The starting design is a 126-residue nanobody whose CDR2 and CDR3 loops lie against a largely helical face of the phosphate regulon transcriptional regulatory protein PhoB from Eubacteriales.

Target sequence: MVGMQAIPLSEKEFGVLYLLYTHPDVPFTKEQIYEAVWRAPSNHCLHAVENTVFQIRRRLRPHAGGHDFIRTVVGLGYQFNPG

Starting design: QVQLVESGGGPVEAGGSLRLSCAASGRTDSIYAMAWFRQAPGKEREFLSVLLWKIGVKSIADSVKGRFTMSRDPAKITVYLQMNGLKPEDTAVYYCAATSERTLGPFTGVDDADDWGQGTQVTVSS

Structure prediction before any mutation:
Amino acid sequence: MVGMQAIPLSEKEFGVLYLLYTHPDVPFTKEQIYEAVWRAPSNHCLHAVENTVFQIRRRLRPHAGGHDFIRTVVGLGYQFNPG
Amino acid sequence: QVQLVESGGGPVEAGGSLRLSCAASGRTDSIYAMAWFRQAPGKEREFLSVLLWKIGVKSIADSVKGRFTMSRDPAKITVYLQMNGLKPEDTAVYYCAATSERTLGPFTGVDDADDWGQGTQVTVSS
Repeated sequence: MVGMQAIPLSEKEFGVLYLLYTHPDVPFTKEQIYEAVWRAPSNHCLHAVENTVFQIRRRLRPHAGGHDFIRTVVGLGYQFNPG
Repeated sequence: QVQLVESGGGPVEAGGSLRLSCAASGRTDSIYAMAWFRQAPGKEREFLSVLLWKIGVKSIADSVKGRFTMSRDPAKITVYLQMNGLKPEDTAVYYCAATSERTLGPFTGVDDADDWGQGTQVTVSS
């Protein structure tokens, strides 16, 4: 698994991916992701995390042979998916 | 410990291009990410670009998007910064950085780096 493409992510997109990537064994809740990356209480505004994960998936999948580096953990949130 | 050595800096005319290199040695198997920063005279060190070593995903600061491109050579354990359309305001010492520790935030702050190179000077004349 090697990506050599110049794929710019936004600050929040990169931050979400980096959090998961550096803690691959941890399934994070949407609240935990929001608070770590936005550095603010989520106040139940978790749609930002969902949208950010959507954008990460959209931007990376074509360059990773269709592989999704983020696993949805149903009822909880997201975890890094190394492939 | 990871040792980082930057090269490729120097004087360049406005509108010109430079390619910086940063070769890593030592305990390179533990690297999570590598990054480029710069520090202009009288300014704080500024994040430019970061690359996730194992998966090759990159991010680049908006201030240099479209002009600077980060890349890597995994065989040489080296990252590059291609700088095009250089302006006098790009004059700075350019630093390579690496982290081998897990952090909770994005690798965009100076405190996120475990190892730094000595820097290479880029001077853009008008």

All structures and changes in binding come from a model's predictions of the interface, not from measurement. Numbering is sequential along each chain and follows no antibody scheme.

CDR2 supplies a hydrophobic core: V50, L52, I55 and V57 together cover the target's L9, F14, L17, Y18, Y21, L60, F69 and F80. The binder's Y32 and K54 hydrogen-bond through their backbones to target Y21, while CDR3 reaches target Y18, T22 and H23. Each step swaps binder residues in the working design, the best one found up to that point.

## Step 1: T103V

T103V leaves predicted binding unchanged and is not kept. This CDR3 position trades a backbone hydrogen bond to target T22 for nonpolar contact with target Y18, and the loss and gain may offset each other.

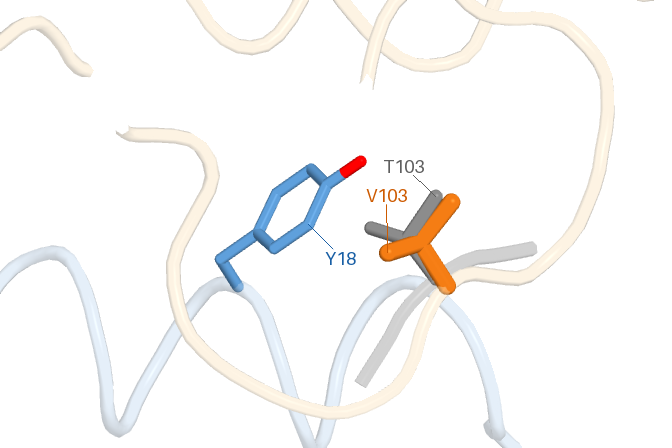
T103V beside target Y18, with the old side chain in gray, the new one in orange and the target in blue. Each close-up shows one of several predicted models, with close polar atoms joined by dashes; a bond that most other predictions lack is treated as absent in the text.

## Step 2: V50Y

V50Y is predicted to destabilize the complex, so valine stays. Valine rests against target F14 in the CDR2 core, whereas the tyrosine variant cannot be placed reliably. The ring may be too large, though there are no dependable contacts to confirm this.

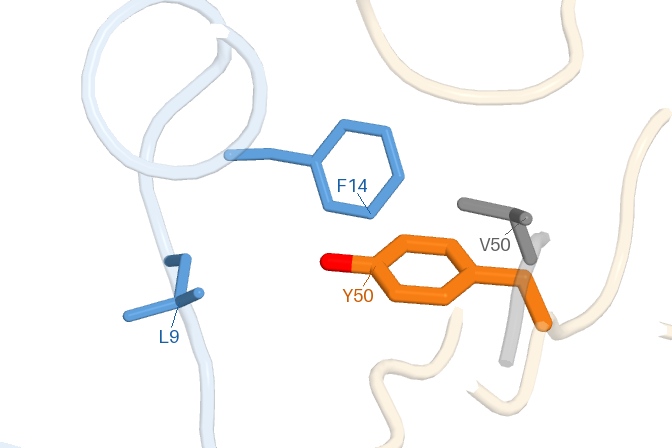
V50Y with target L9 and F14.

## Step 3: R102V

With R102V the design ranks about the same, and arginine is retained. Valine still touches target T22 and H23 but cannot hydrogen-bond to the T22 backbone. Elsewhere, binder L51 meets target A6 and binder I55 leaves target Y21. The arginine's charge appears dispensable at this stage.

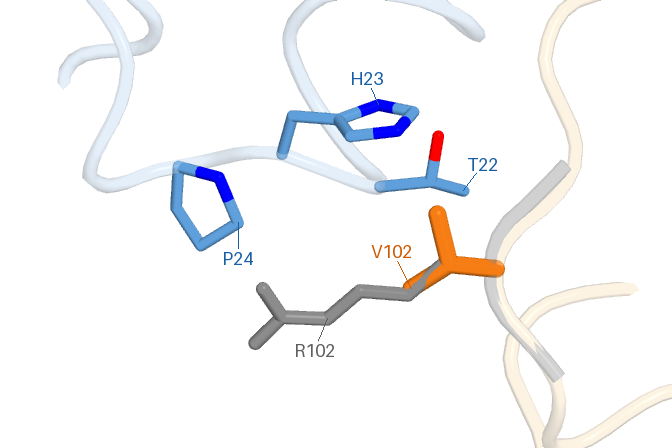
R102V with target T22, H23 and P24.

## Step 4: T103S

T103S is computed to be neutral and is set aside. Serine preserves the backbone hydrogen bond to target T22, suggesting that threonine's methyl group contributes little here.

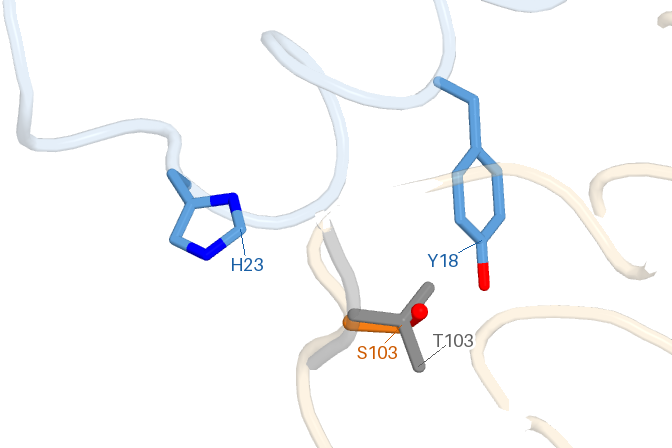
T103S with target Y18 and H23.

## Step 5: G56D

Predicted binding is essentially unchanged by G56D, and glycine remains. This CDR2 residue only grazes target Q5, and aspartate finds no lasting partner. Its neighbor V57 loses contact with target L9 at no evident cost.

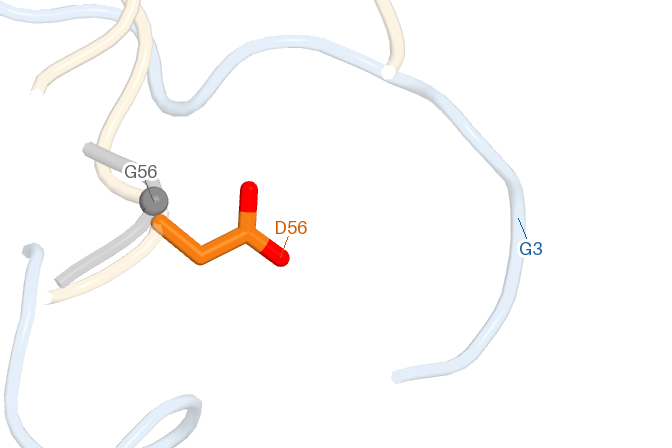
G56D with target G3.

## Step 6: P106R

P106R improves predicted binding and enters the working design. Proline in CDR3 merely brushes target G15, Y18 and R39. The longer arginine forms a salt bridge with target E11 and lies against R39. These gains plausibly outweigh both the nearby like charge and the loss of binder T103's hydrogen bond to target T22.

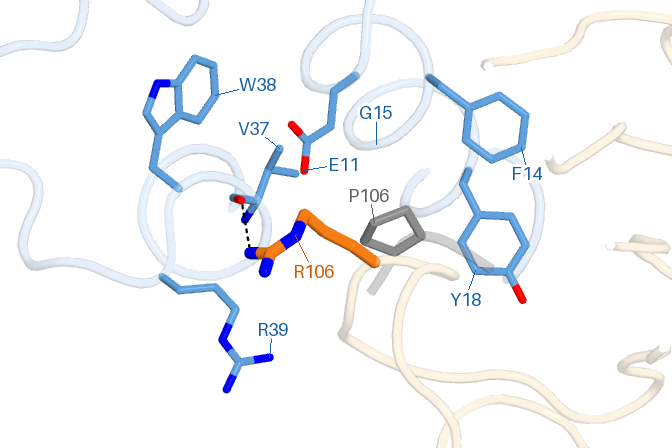
P106R with target residues including E11, Y18 and R39.

## Step 7: Y32Q

Y32Q is predicted to stabilize the complex greatly and is carried forward. In the working design, this CDR1 tyrosine touches target Y21 and T22 but no longer makes its backbone hydrogen bond to Y21. Glutamine keeps the contacts and recovers the bond.

CDR2 also adjusts: S59 bonds to the backbone of target L9, while G56 and K58 release target I7 and I55 leaves target L17. A slimmer, flexible side chain may let the loops settle better, although the contacts do not fully explain so large a gain.

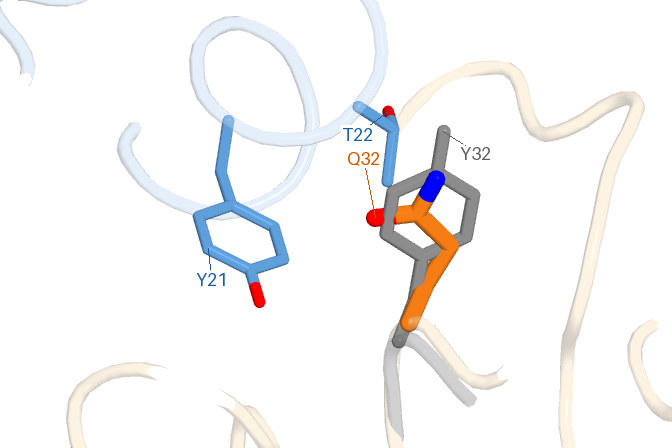
Y32Q with target Y21 and T22.

## Step 8: V50L

Predicted binding is much weaker with V50L, which is discarded. Leucine reaches target Y18 as well as F14, but the pose shifts. Binder L52 loses target L17, binder Q32 loses target T22, and the bond from binder S59 to target L9 breaks. Together with V50Y, this suggests little room for anything larger than valine.

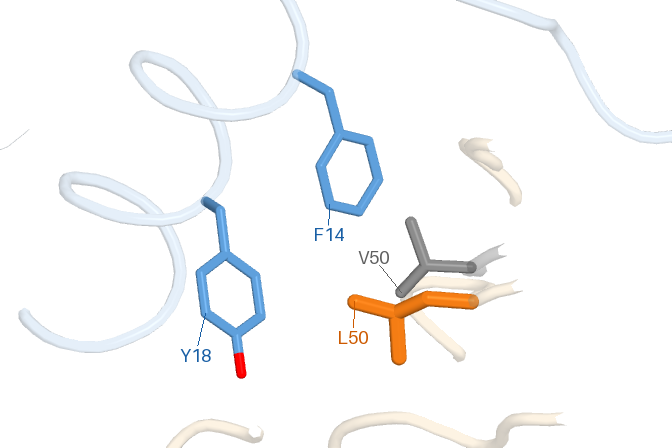
V50L with target F14 and Y18.

## Step 9: S59V

S59V ranks lower, so serine stays. Valine touches target E11 and F14 but lacks the hydroxyl that bonds to the backbone of target L9. Hydrogen bonds from binder K54 to target Y21 and from binder T99 to target Y18 also disappear. Renewed backbone pairing with target I7 apparently fails to compensate.

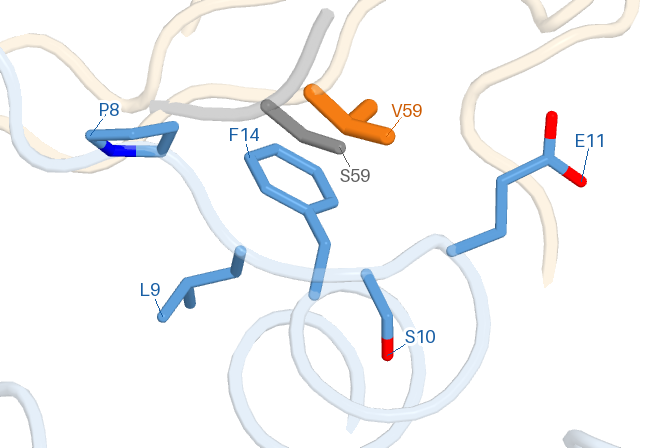
S59V with target P8 through E11 and F14.

## Step 10: Q32V+L51W+T103I+L104T

Q32V+L51W+T103I+L104T is computed to be unfavorable, and none of it is kept. V32 stays against target Y21 but loses the backbone bond to it and the contact with target T22. I103 gives up target Y18 and a bond to target H23, while T104 remains peripheral. W51 gains contact with target A6. The lost hydrogen bonds may matter, but no single swap can be blamed.

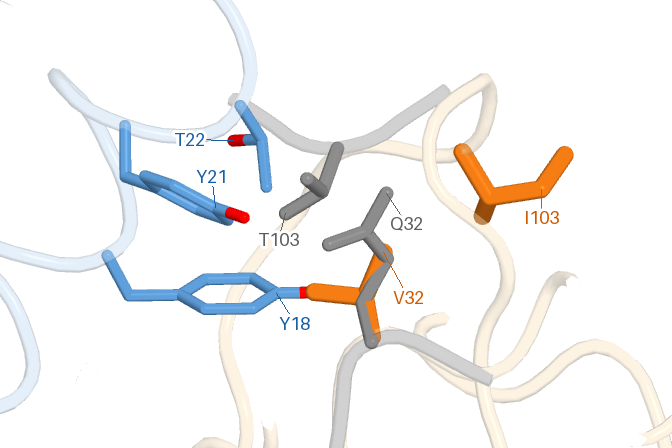
T103I and Q32V with target Y18, Y21 and T22, the old binder laid onto the new pose.

## Step 11: Q32W

Q32W sharply reduces predicted binding and is rejected. Tryptophan reproduces glutamine's contacts with target Y21 and T22, including the backbone bond, so local contacts do not explain the drop. In CDR3, T99, R106 and F107 lose contacts with target Y18, R39 and E11 respectively, although R106 regains a salt bridge to E11. Since tyrosine also ranks far below glutamine, a bulky ring here may disturb how the loops sit.

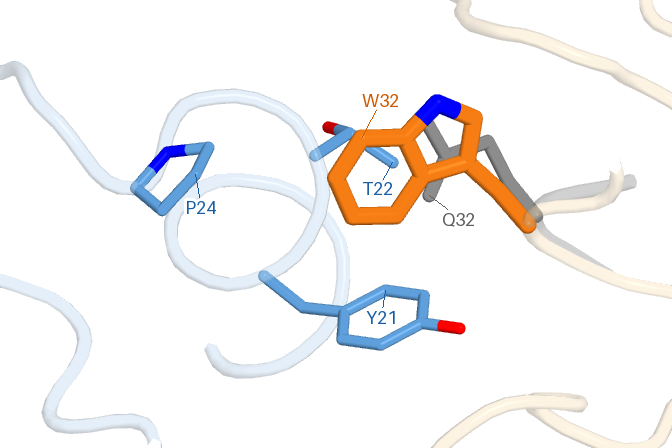
Q32W with target Y21, T22 and P24.

## Step 12: L104R

L104R is predicted to destabilize the complex strongly, and leucine remains. Leucine only skims target L19, H23 and A36, and arginine finds no steady partner. Binder S59, T99 and T103 lose their hydrogen bonds to target L9, Y18 and H23 respectively. The cost may therefore be indirect, through the shape or charge of CDR3.

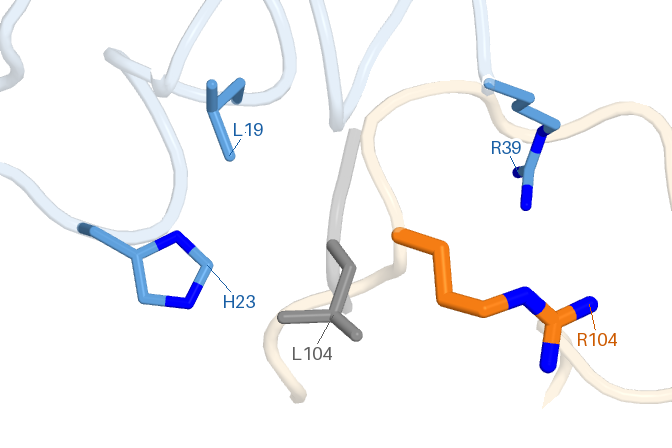
L104R with target L19, H23 and R39.

## Step 13: F107Q

The design ranks far lower with F107Q, which is dropped. The CDR3 phenylalanine lies across target E11, F14, G15 and Y18, where glycine's lack of a side chain probably leaves room for a ring. Polar glutamine abandons this surface and scarcely reaches target R39. Lost hydrophobic burial is the likely cause.

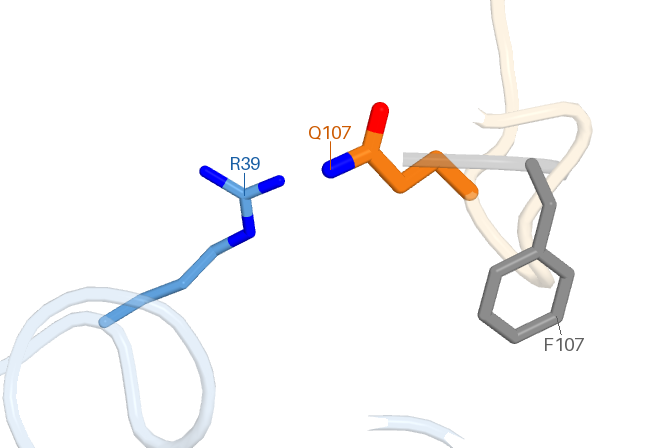
F107Q with target R39, the old binder laid onto the new pose.

## Step 14: K58E+S59Q+E101R+T103S

Predicted binding is stronger with K58E+S59Q+E101R+T103S, and all four swaps join the working design. E58 keeps its contact with target P8 and its backbone pairing with L9, adding contact with A6 and pairing with I7. Q59 exchanges serine's bond to target L9 for contact with E11, staying against F14. In CDR3, R101 just reaches target T22, and S103 moves its backbone bond from target H23 to T22.

Binder G56 and M70 also gain backbone bonds to the target's N-terminal segment. This broader grip may help, but pairing with target I7 also appears in lower-ranked variants. No swap can take sole credit, and T103S alone is neutral in the starting design.

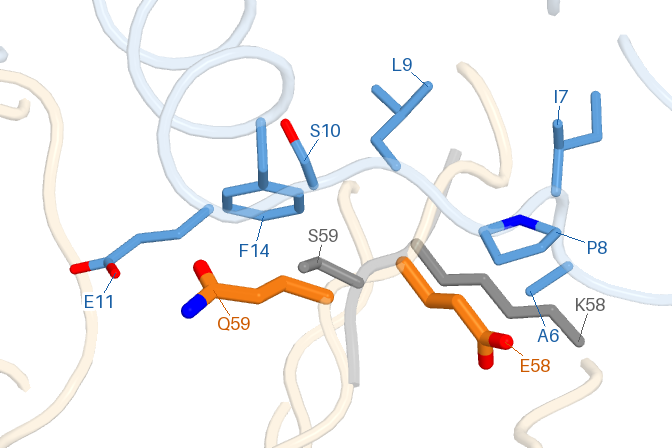
K58E and S59Q with target A6 through E11 and F14.

## Step 15: I31L+L52I+K54S+R106Q

I31L+L52I+K54S+R106Q reduces predicted binding and is not adopted. L31 stays marginal, I52 touches the same target residues as leucine, and S54 still hydrogen-bonds to target Y21. Q106 trades contact with target R39 for a bond to the backbone of target V37, while binder Q32 loses its bond to Y21. Removing a like charge near target K12 and R39 is thus not enough to carry the group, and the source of the loss is unresolved.

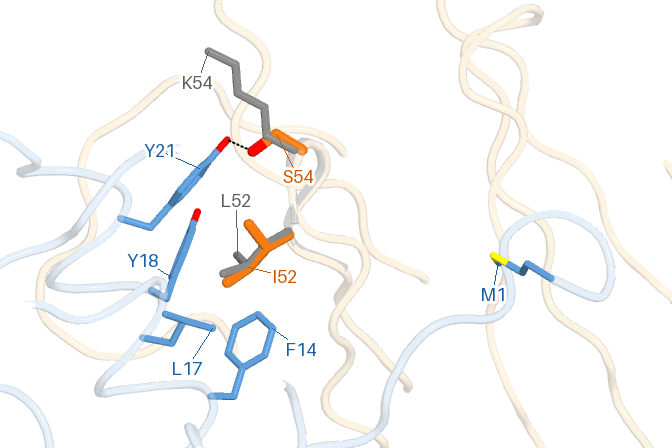
L52I and K54S with target residues including F14, L17, Y18 and Y21.

## Step 16: V57R

V57R is computed to be highly unfavorable, so valine stays. Valine nestles among target L9, F14, L17 and L60. Arginine retains only L60 of these and bonds to the backbones of target I7 and R59, while binder G56 and E58 lose their pairing with I7. A long, charged side chain seems poorly suited to this nonpolar pocket, even with new hydrogen bonds.

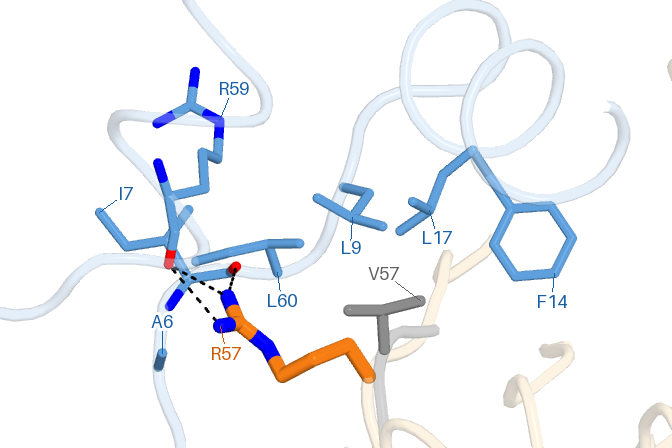
V57R with target residues including I7, L9, F14, L17, R59 and L60.

## Step 17: L52I+I55P+Q59D+R102G

L52I+I55P+Q59D+R102G ranks far lower and is discarded. I52 keeps leucine's partners, but P55 leaves target Y21 for L60, and binder K54 loses Y21 too. D59 loses contact with target E11, perhaps through charge repulsion. G102 forfeits arginine's hold on target T22 and H23 and its salt bridge with D25. Any of these losses could contribute.

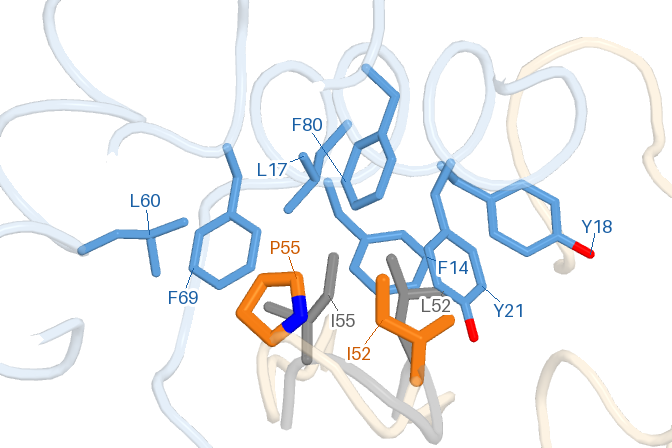
I55P and L52I with target residues including L17, Y21, L60, F69 and F80.

## Step 18: L52S

Predicted binding is far weaker with L52S, and leucine is retained. Leucine spans target F14, L17, Y18 and Y21, whereas small, polar serine reaches only F14. Binder Q32 and K54 also lose their backbone bonds to Y21, suggesting that leucine both fills the core and positions its neighbors.

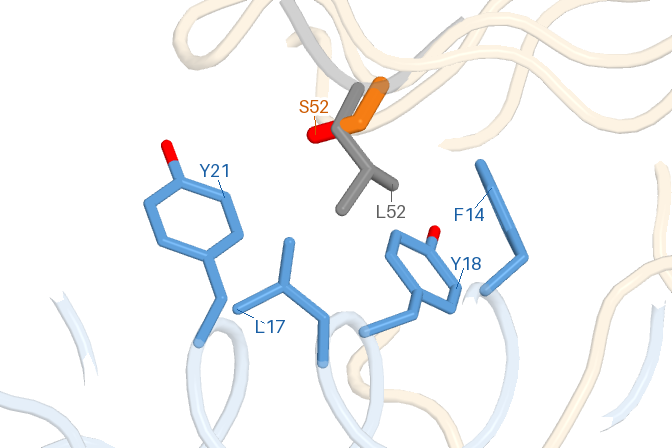
L52S with target F14, L17, Y18 and Y21.

## The final design and the target's preferences

The best design overall is that of step 14, carrying Y32Q+K58E+S59Q+E101R+T103S+P106R. It ranks far higher than the start, and its interface is predicted with confidence.

Final design: QVQLVESGGGPVEAGGSLRLSCAASGRTDSIQAMAWFRQAPGKEREFLSVLLWKIGVEQIADSVKGRFTMSRDPAKITVYLQMNGLKPEDTAVYYCAATSRRSLGRFTGVDDADDWGQGTQVTVSS

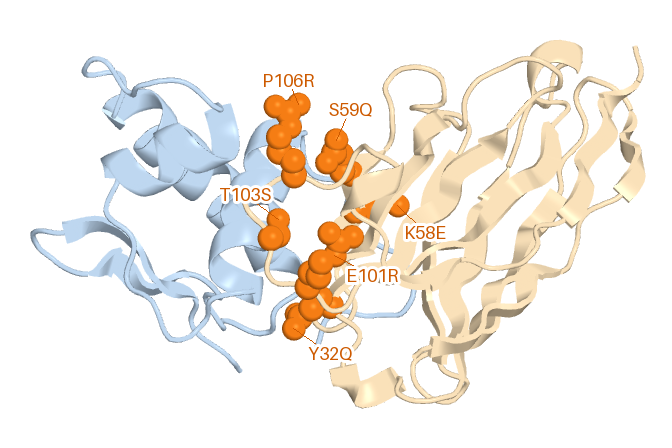
The final complex, with the target in pale blue, the binder in pale orange and side chains that differ from the start as orange spheres.

The predictions favor a closely fitted nonpolar cover for target F14, L17, Y18 and Y21. On the binder, this means compact valines at 50 and 57, leucine at 52 and phenylalanine at 107, with I55 extending the patch to target F69 and F80. Around that core, they favor glutamine over an aromatic ring at binder position 32, arginine over proline at 106, and leucine over arginine at 104. Binder E58, Q59, R101 and S103 are supported only as a set, in a pose where CDR2 and framework residues M70 and R72 form backbone bonds with the target's N-terminal segment.

The predictions disfavor extra bulk at binder positions 32 and 50, and polar or charged replacements at 52, 57 and 107. Additional contacts alone do not ensure stronger predicted binding, particularly when they come at the expense of the hydrophobic core.